# Nanobody side chains at an oxidoreductase interface

The target is a nitroreductase family deazaflavin-dependent oxidoreductase from Streptomycetaceae.

Target sequence, possibly a single domain: MLFQQAHIEAYESSDGKIGHEWMEGVYTLVLHTVGRTSGAVRKFAVIYREVDGRYVLVASRGGMDTHPNWYLNLVAQPEVQVQVAAEKFTVRAHTAEGPERAALWPLMVETFPTYAEYQQMTSRVLPVVVLTRV

Starting nanobody, numbered sequentially along the chain: EVQLVESGGGLVQPGGSLRLSCAASGSIFSDYLMAWYRQAPGKGRELVAGIKSNGNTYYADSVKGRFTISRDNAKNTLYLQMNSLRPEDTAVYYCAFIYAGSGPGLPERYWGQGTLVTVSS

Predicted structure:
Amino acid sequence: MLFQQAHIEAYESSDGKIGHEWMEGVYTLVLHTVGRTSGAVRKFAVIYREVDGRYVLVASRGGMDTHPNWYLNLVAQPEVQVQVAAEKFTVRAHTAEGPERAALWPLMVETFPTYAEYQQMTSRVLPVVVLTRV
Amino acid sequence: EVQLVESGGGLVQPGGSLRLSCAASGSIFSDYLMAWYRQAPGKGRELVAGIKSNGNTYYADSVKGRFTISRDNAKNTLYLQMNSLRPEDTAVYYCAFIYAGSGPGLPERYWGQGTLVTVSS
């Protein structure tokens, strides 16, 4: 299991052959967000599930009470590059709300059951983010 | 890395009390959550209580009012005070450390070896 920058470096240098599967049955992508203060590219490895041709993420930050920086960057600049395995492309992000979130949240818990534990640890509603290929 | 060592488990009669400790060592950063989990024989591991670096706490419904989680920052030690113990509290109790402050979407979670609590008359 790789962490943080080492995960991203291995992922990019291997065309996702190393790091796409982060742990058994759990897959990651690399987001190239734009830092909302610096304007610089900020890369993040994030767990995803493909649902109906779209990539679904959870902004869990391990159950902490504030959003992760990658989510705040995506809200500020929602059109970003992403790498999924060997494929690189542009996506547009939106936060799932209402019935869309209600449908997607159980799927994300199925993918990574720890998300349910994280949700129990905070009153923050963990954002479910949908990436759509542009 | 974070290393976690639990202690304080043992055999106790129903209605008794125990205090579990978890000594944390290694690289401890500001944005974290520590938690107690438990695993009864033949069952999955379940979250019991958590405490965040800012002091905010969580308790499972099954233990509210009976268990108190706390942390001594000077000693880097997590505690679980367990009062009014019941036979269904019998389990191996695990300390967990969750580091969420590193920025990517991949939180790091560390586990201790566990300490056995047996509640039996």

Every structure and binding outcome here is computed, and none has been measured.

## The CDR3 loop and the framework

In round 1, P104->D + R109->E is predicted to be neutral for binding, so the starting nanobody remains the working design. Binder position 104 leaves target Q4 for P68, N69 and W70. Reversing the charge at 109 trades a salt bridge to target E117 and a hydrogen bond to T114 for a bond to Y118. Binder R45 takes over the salt bridge, which may cushion the change.

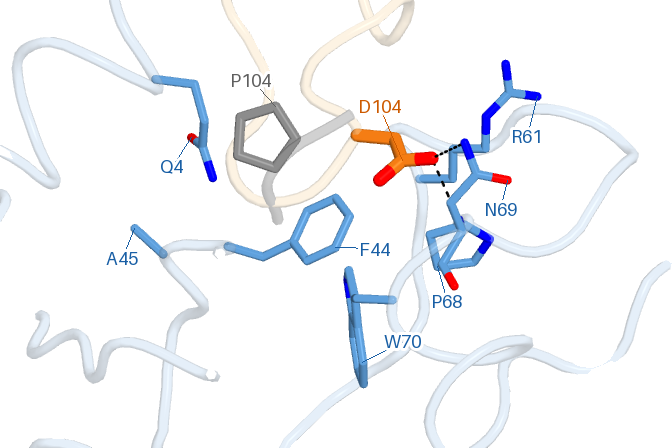
P104->D with target Q4, P68, N69 and W70, showing the old side chain in gray, the new in orange and the target's residues in blue. Dashes in these pictures mark polar contacts in a single prediction; some don't hold up in repeat predictions, and the text doesn't count them.

With G103->V in round 2, predicted binding goes down sharply. The glycine only grazes target F44, and the variant cannot be placed reliably. Perhaps the loop needs glycine's small size or unusual backbone angles here.

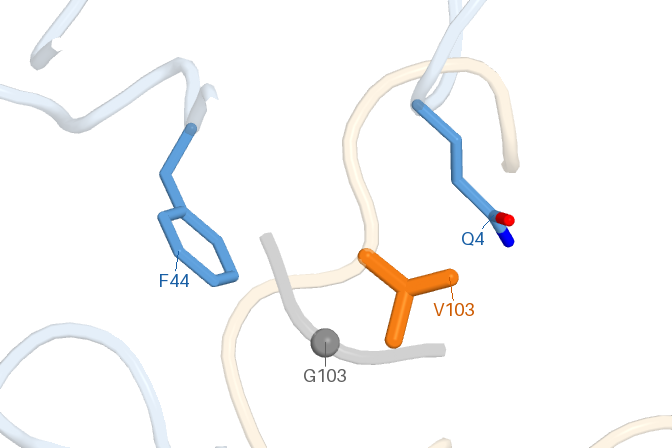
G103->V laid onto the earlier pose, with target Q4 and F44.

The modelled outcome of Y58->R + E108->Q in round 3 is essentially no change. Framework Y58 rests against target Q120 and M121, while arginine bonds to the Q120 backbone and lies along M121 and T122. Binder Q108 stays against target F3 but lacks glutamate's hydrogen bond to Q4. Neither swap is kept.

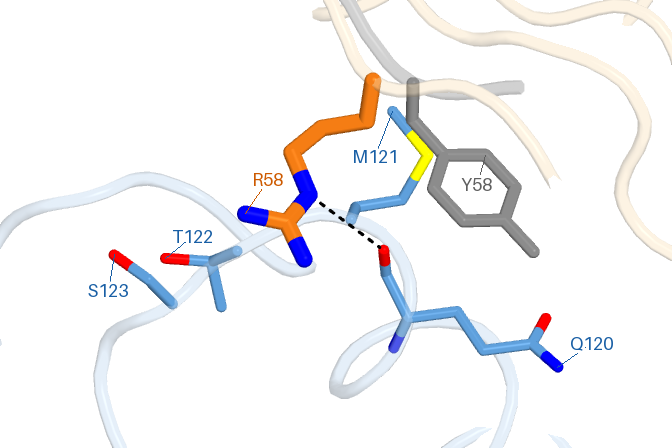
Y58->R beside target Q120, M121, T122 and S123.

For the L106->F + R109->H variant in round 4, predicted affinity declines steeply. Binder L106 nestles against target W22 and I47, and binder R109 engages target T114 and E117. No dependable pose emerges. Phenylalanine may be too bulky, or the shorter, mostly uncharged histidine may lose the salt bridge, but the pair leaves the cause open.

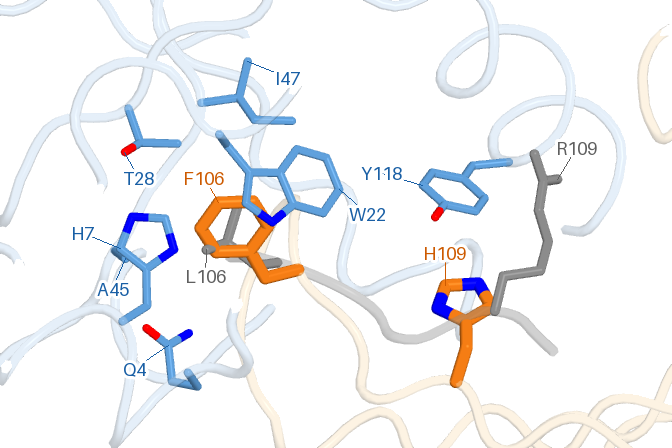
L106->F + R109->H with target W22, T28, I47 and Y118.

In round 5, G105->A is computed to be neutral for binding. Glycine makes a backbone hydrogen bond with target A45, whereas alanine touches V46 and W70. The new packing plausibly offsets the lost bond, and the working design keeps glycine.

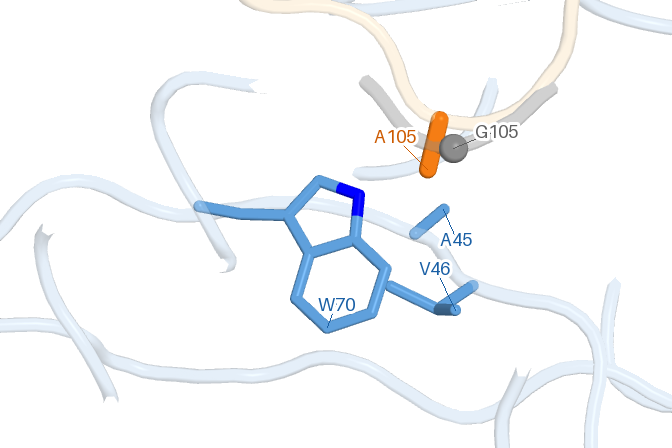
G105->A beside target A45, V46 and W70.

## CDR2 and target D65

Predicted binding drops greatly with K52->I in round 6. The lysine forms a salt bridge with target D65, packs against D65 and M121, and hydrogen-bonds to the backbones of G63 and M121. The variant's placement is uncertain, but isoleucine's side chain can make none of those polar links, which probably explains the loss.

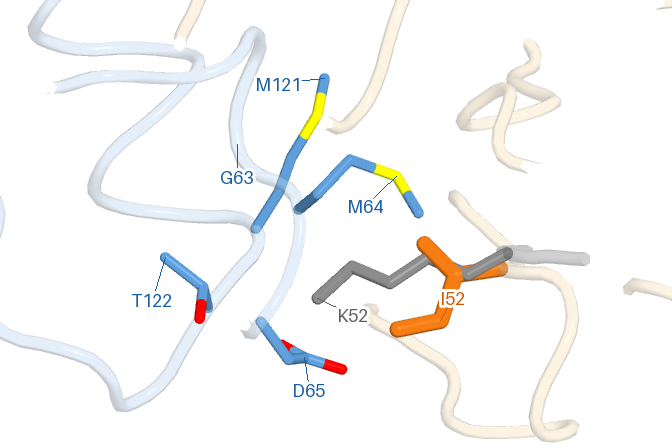
K52->I laid onto the earlier pose, with target G63, D65 and M121.

## The patch at target W22 and I47

The expected outcome of L106->D in round 7 is a large loss of engagement, and the variant finds no convincing pose. Where leucine covers target W22 and I47, aspartate would press a charge against nonpolar groups, likely shedding its water for little return.

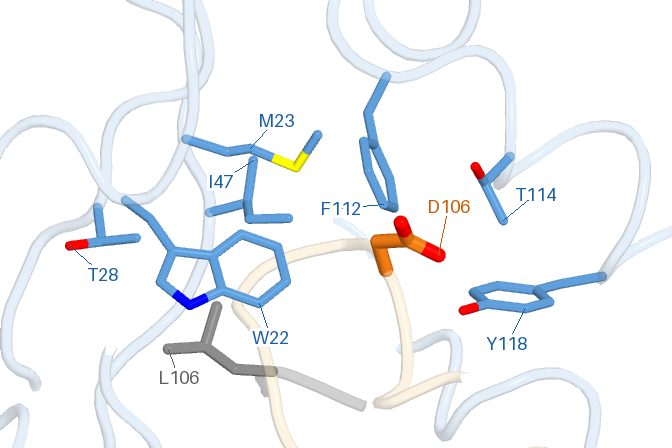
L106->D laid onto the earlier pose, with target W22, T28 and I47.

For L106->K in round 8, modelled affinity declines. Lysine abandons target W22 and I47 for F3, while binder E108 shifts from target F3 to W22. Both charges fare worse than leucine, suggesting that this patch prefers a nonpolar partner.

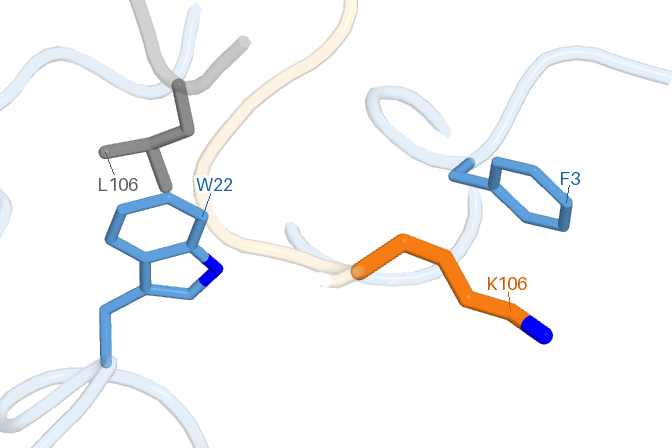
L106->K with target F3 and W22, the old binder laid onto the new pose.

## Framework position 58 and the CDR3 tip

In round 9, Y58->R + S102->H is predicted to be unfavorable for binding. Binder position 58 moves from target Q120 and M121 to M121, T122 and S123, without the hydrogen bond seen in round 3. Binder position 102 exchanges a faint touch on target Q4 for one on N69. Arginine was tolerated in different company, which casts suspicion on histidine, but neither swap is isolated.

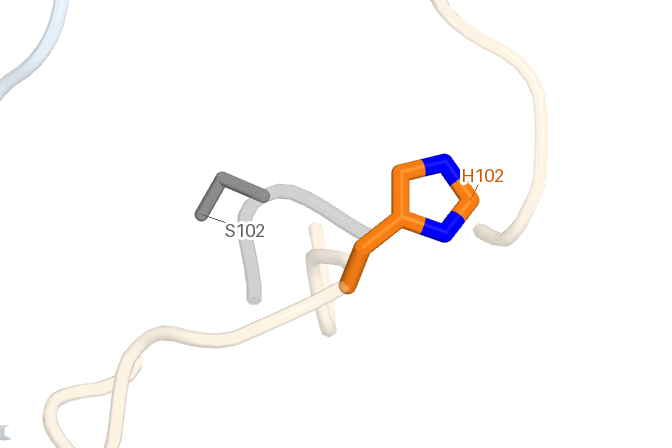
S102->H, with no target residue near enough to draw.

With P104->L in round 10, predicted binding goes up greatly, and this variant becomes the working design. Leucine lies against target Q4 just as proline does, so the visible gains are at its neighbors. The backbone of binder S102 now hydrogen-bonds to target N69, and that of binder L106 to target Q4, although binder I98 loses contact with target Y118.

Removing proline's ring may let the loop settle while preserving nonpolar packing. Aspartate also removed the ring in round 1, alongside another swap and without benefit, so the replacement's chemistry may matter too.

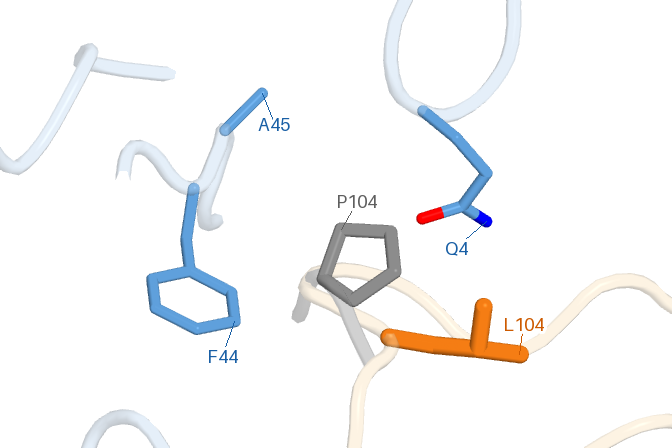
P104->L beside target Q4, F44 and A45.

The computed outcome of S102->P + G103->L in round 11 is a large loss. Binder position 102 gives up its bonds to target N69, and binder L103 merely brushes target Q4. Farther along the loop, L106 loses its hold on target Q4 and V46, and binder P107 leaves target R61. Proline lacks a backbone NH, and replacing G103 was costly in round 2, so either swap could be responsible.

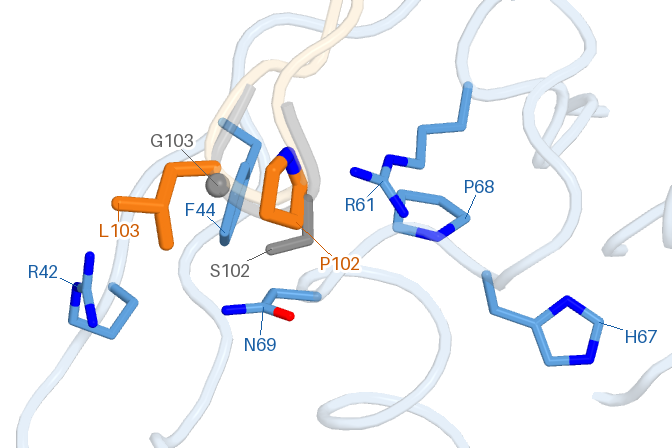
S102->P + G103->L with target F44, R61, P68 and N69.

For S102->K in round 12, predicted affinity holds steady. Lysine retains the backbone-to-backbone bond with target N69, drops the other bond to that residue, and leans against target R61. The trade appears even, and the working design is unchanged.

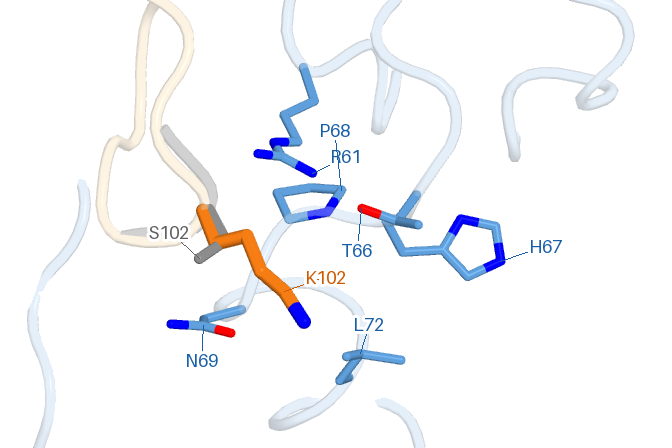
S102->K with target R61, H67, P68 and N69.

## CDR1 and CDR2 at target R61 and D65

In round 13, N56->L is expected to be unfavorable for binding. Asparagine hydrogen-bonds to target D65, which leucine scarcely reaches, and binder P107 also loses contact with target R61. The likely problem is that a hydrocarbon side chain offers the carboxylate no donor.

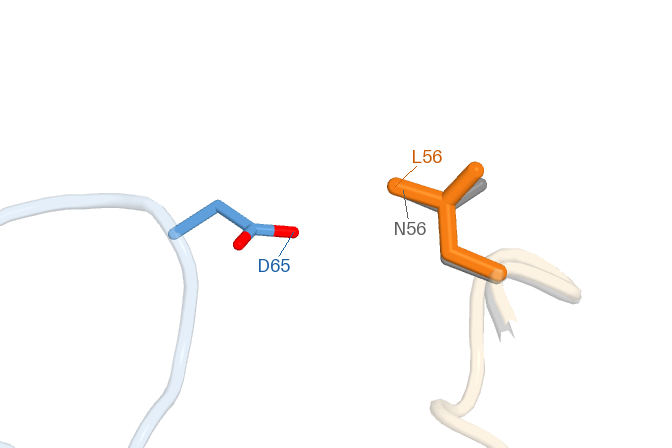
N56->L beside target D65.

Modelled binding falls a long way with D31->T + N56->S in round 14. Binder D31's salt bridge to target R61 and binder N56's bond to target D65 both vanish, and neither replacement makes a lasting contact. Binder K52 and P107 also lose packing against target D65 and R61, respectively, though binder I98 regains target Y118. The polar links seem important, but their separate contributions are unknown.

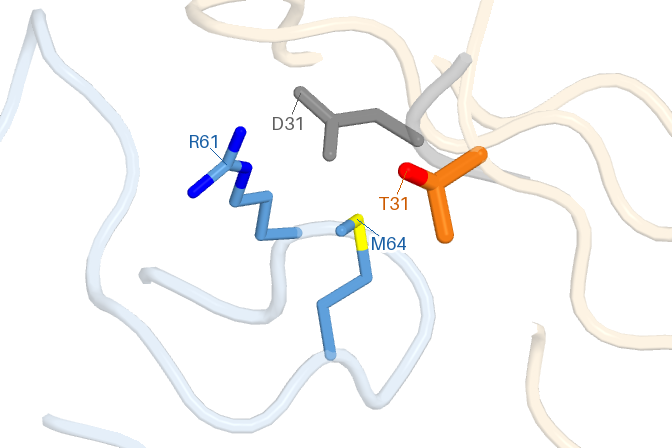
D31->T with target R61 and M64.

## CDR3 from target R61 to W22

The predicted outcome of G101->D + L104->V in round 15 is no real change, and the pair is not kept. Aspartate, like glycine, only skims target R61, forming no salt bridge despite the opposite charges. Valine preserves leucine's contact with target Q4. Binder L106 gains target T28, while binder P107 loses target Y118 and binder E108 loses its bond to target Q4.

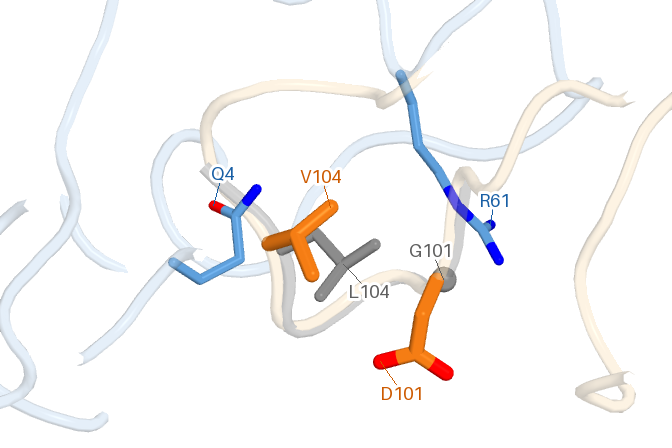
G101->D + L104->V with target Q4 and R61.

For S102->K + L106->I in round 16, predicted affinity improves, and both swaps enter the working design. Lysine behaves as in round 12. Isoleucine keeps leucine's backbone bond to target Q4 and its packing against W22, A45, V46 and I47. Contact with target Y118 passes from binder P107 to I98.

Because S102->K alone was neutral on the same background, L106->I makes the difference, at least with lysine present. Its branching may fit the patch better, although its unchanged partners do not reveal why.

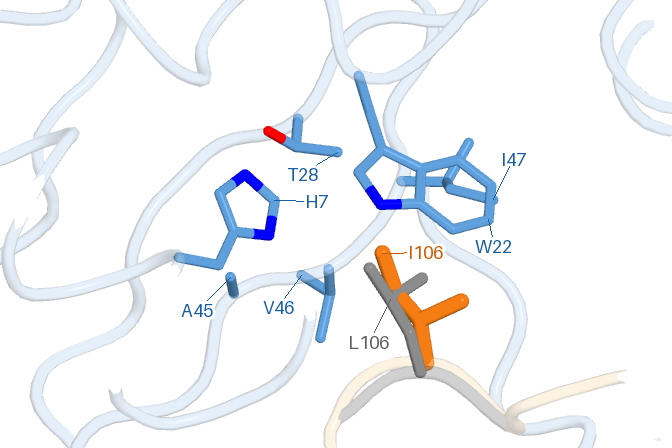
L106->I among target W22, A45, V46 and I47.

## The whole interface

The best design overall carries S102->K + P104->L + L106->I. It is predicted to bind far better than the starting nanobody, with a confidently modelled interface.

Final sequence: EVQLVESGGGLVQPGGSLRLSCAASGSIFSDYLMAWYRQAPGKGRELVAGIKSNGNTYYADSVKGRFTISRDNAKNTLYLQMNSLRPEDTAVYYCAFIYAGKGLGIPERYWGQGTLVTVSS

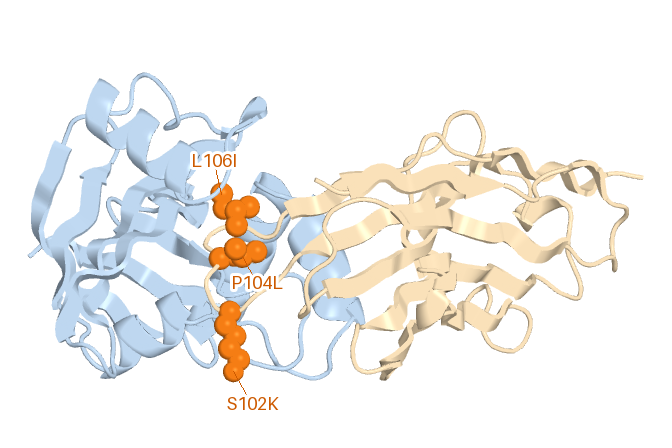
The final complex, with the target pale blue, the binder pale orange and side chains that differ from the start as orange spheres.

In CDR3, the predictions favor branched nonpolar side chains: isoleucine at 106 against target W22 and I47, and leucine, or possibly valine, at 104 against target Q4. Binder position 102 can be serine or lysine, with its backbone bonded to target N69, and 103 is best left as glycine.

Around that loop, they favor complementary polar partners: an acid at binder 31 for target R61, and lysine at binder 52 plus a hydrogen-bond donor at 56 for target D65. Binder Y37 and R109 engage target E117, while binder L33, L47 and Y58 cover target M121, though none of these is tested alone.

The predictions argue against a charge at binder 106 and against nonpolar replacements at 52 or 56. Proline at 102, phenylalanine at 106 and removal of the acid at 31 also look risky, although that evidence comes only from paired swaps.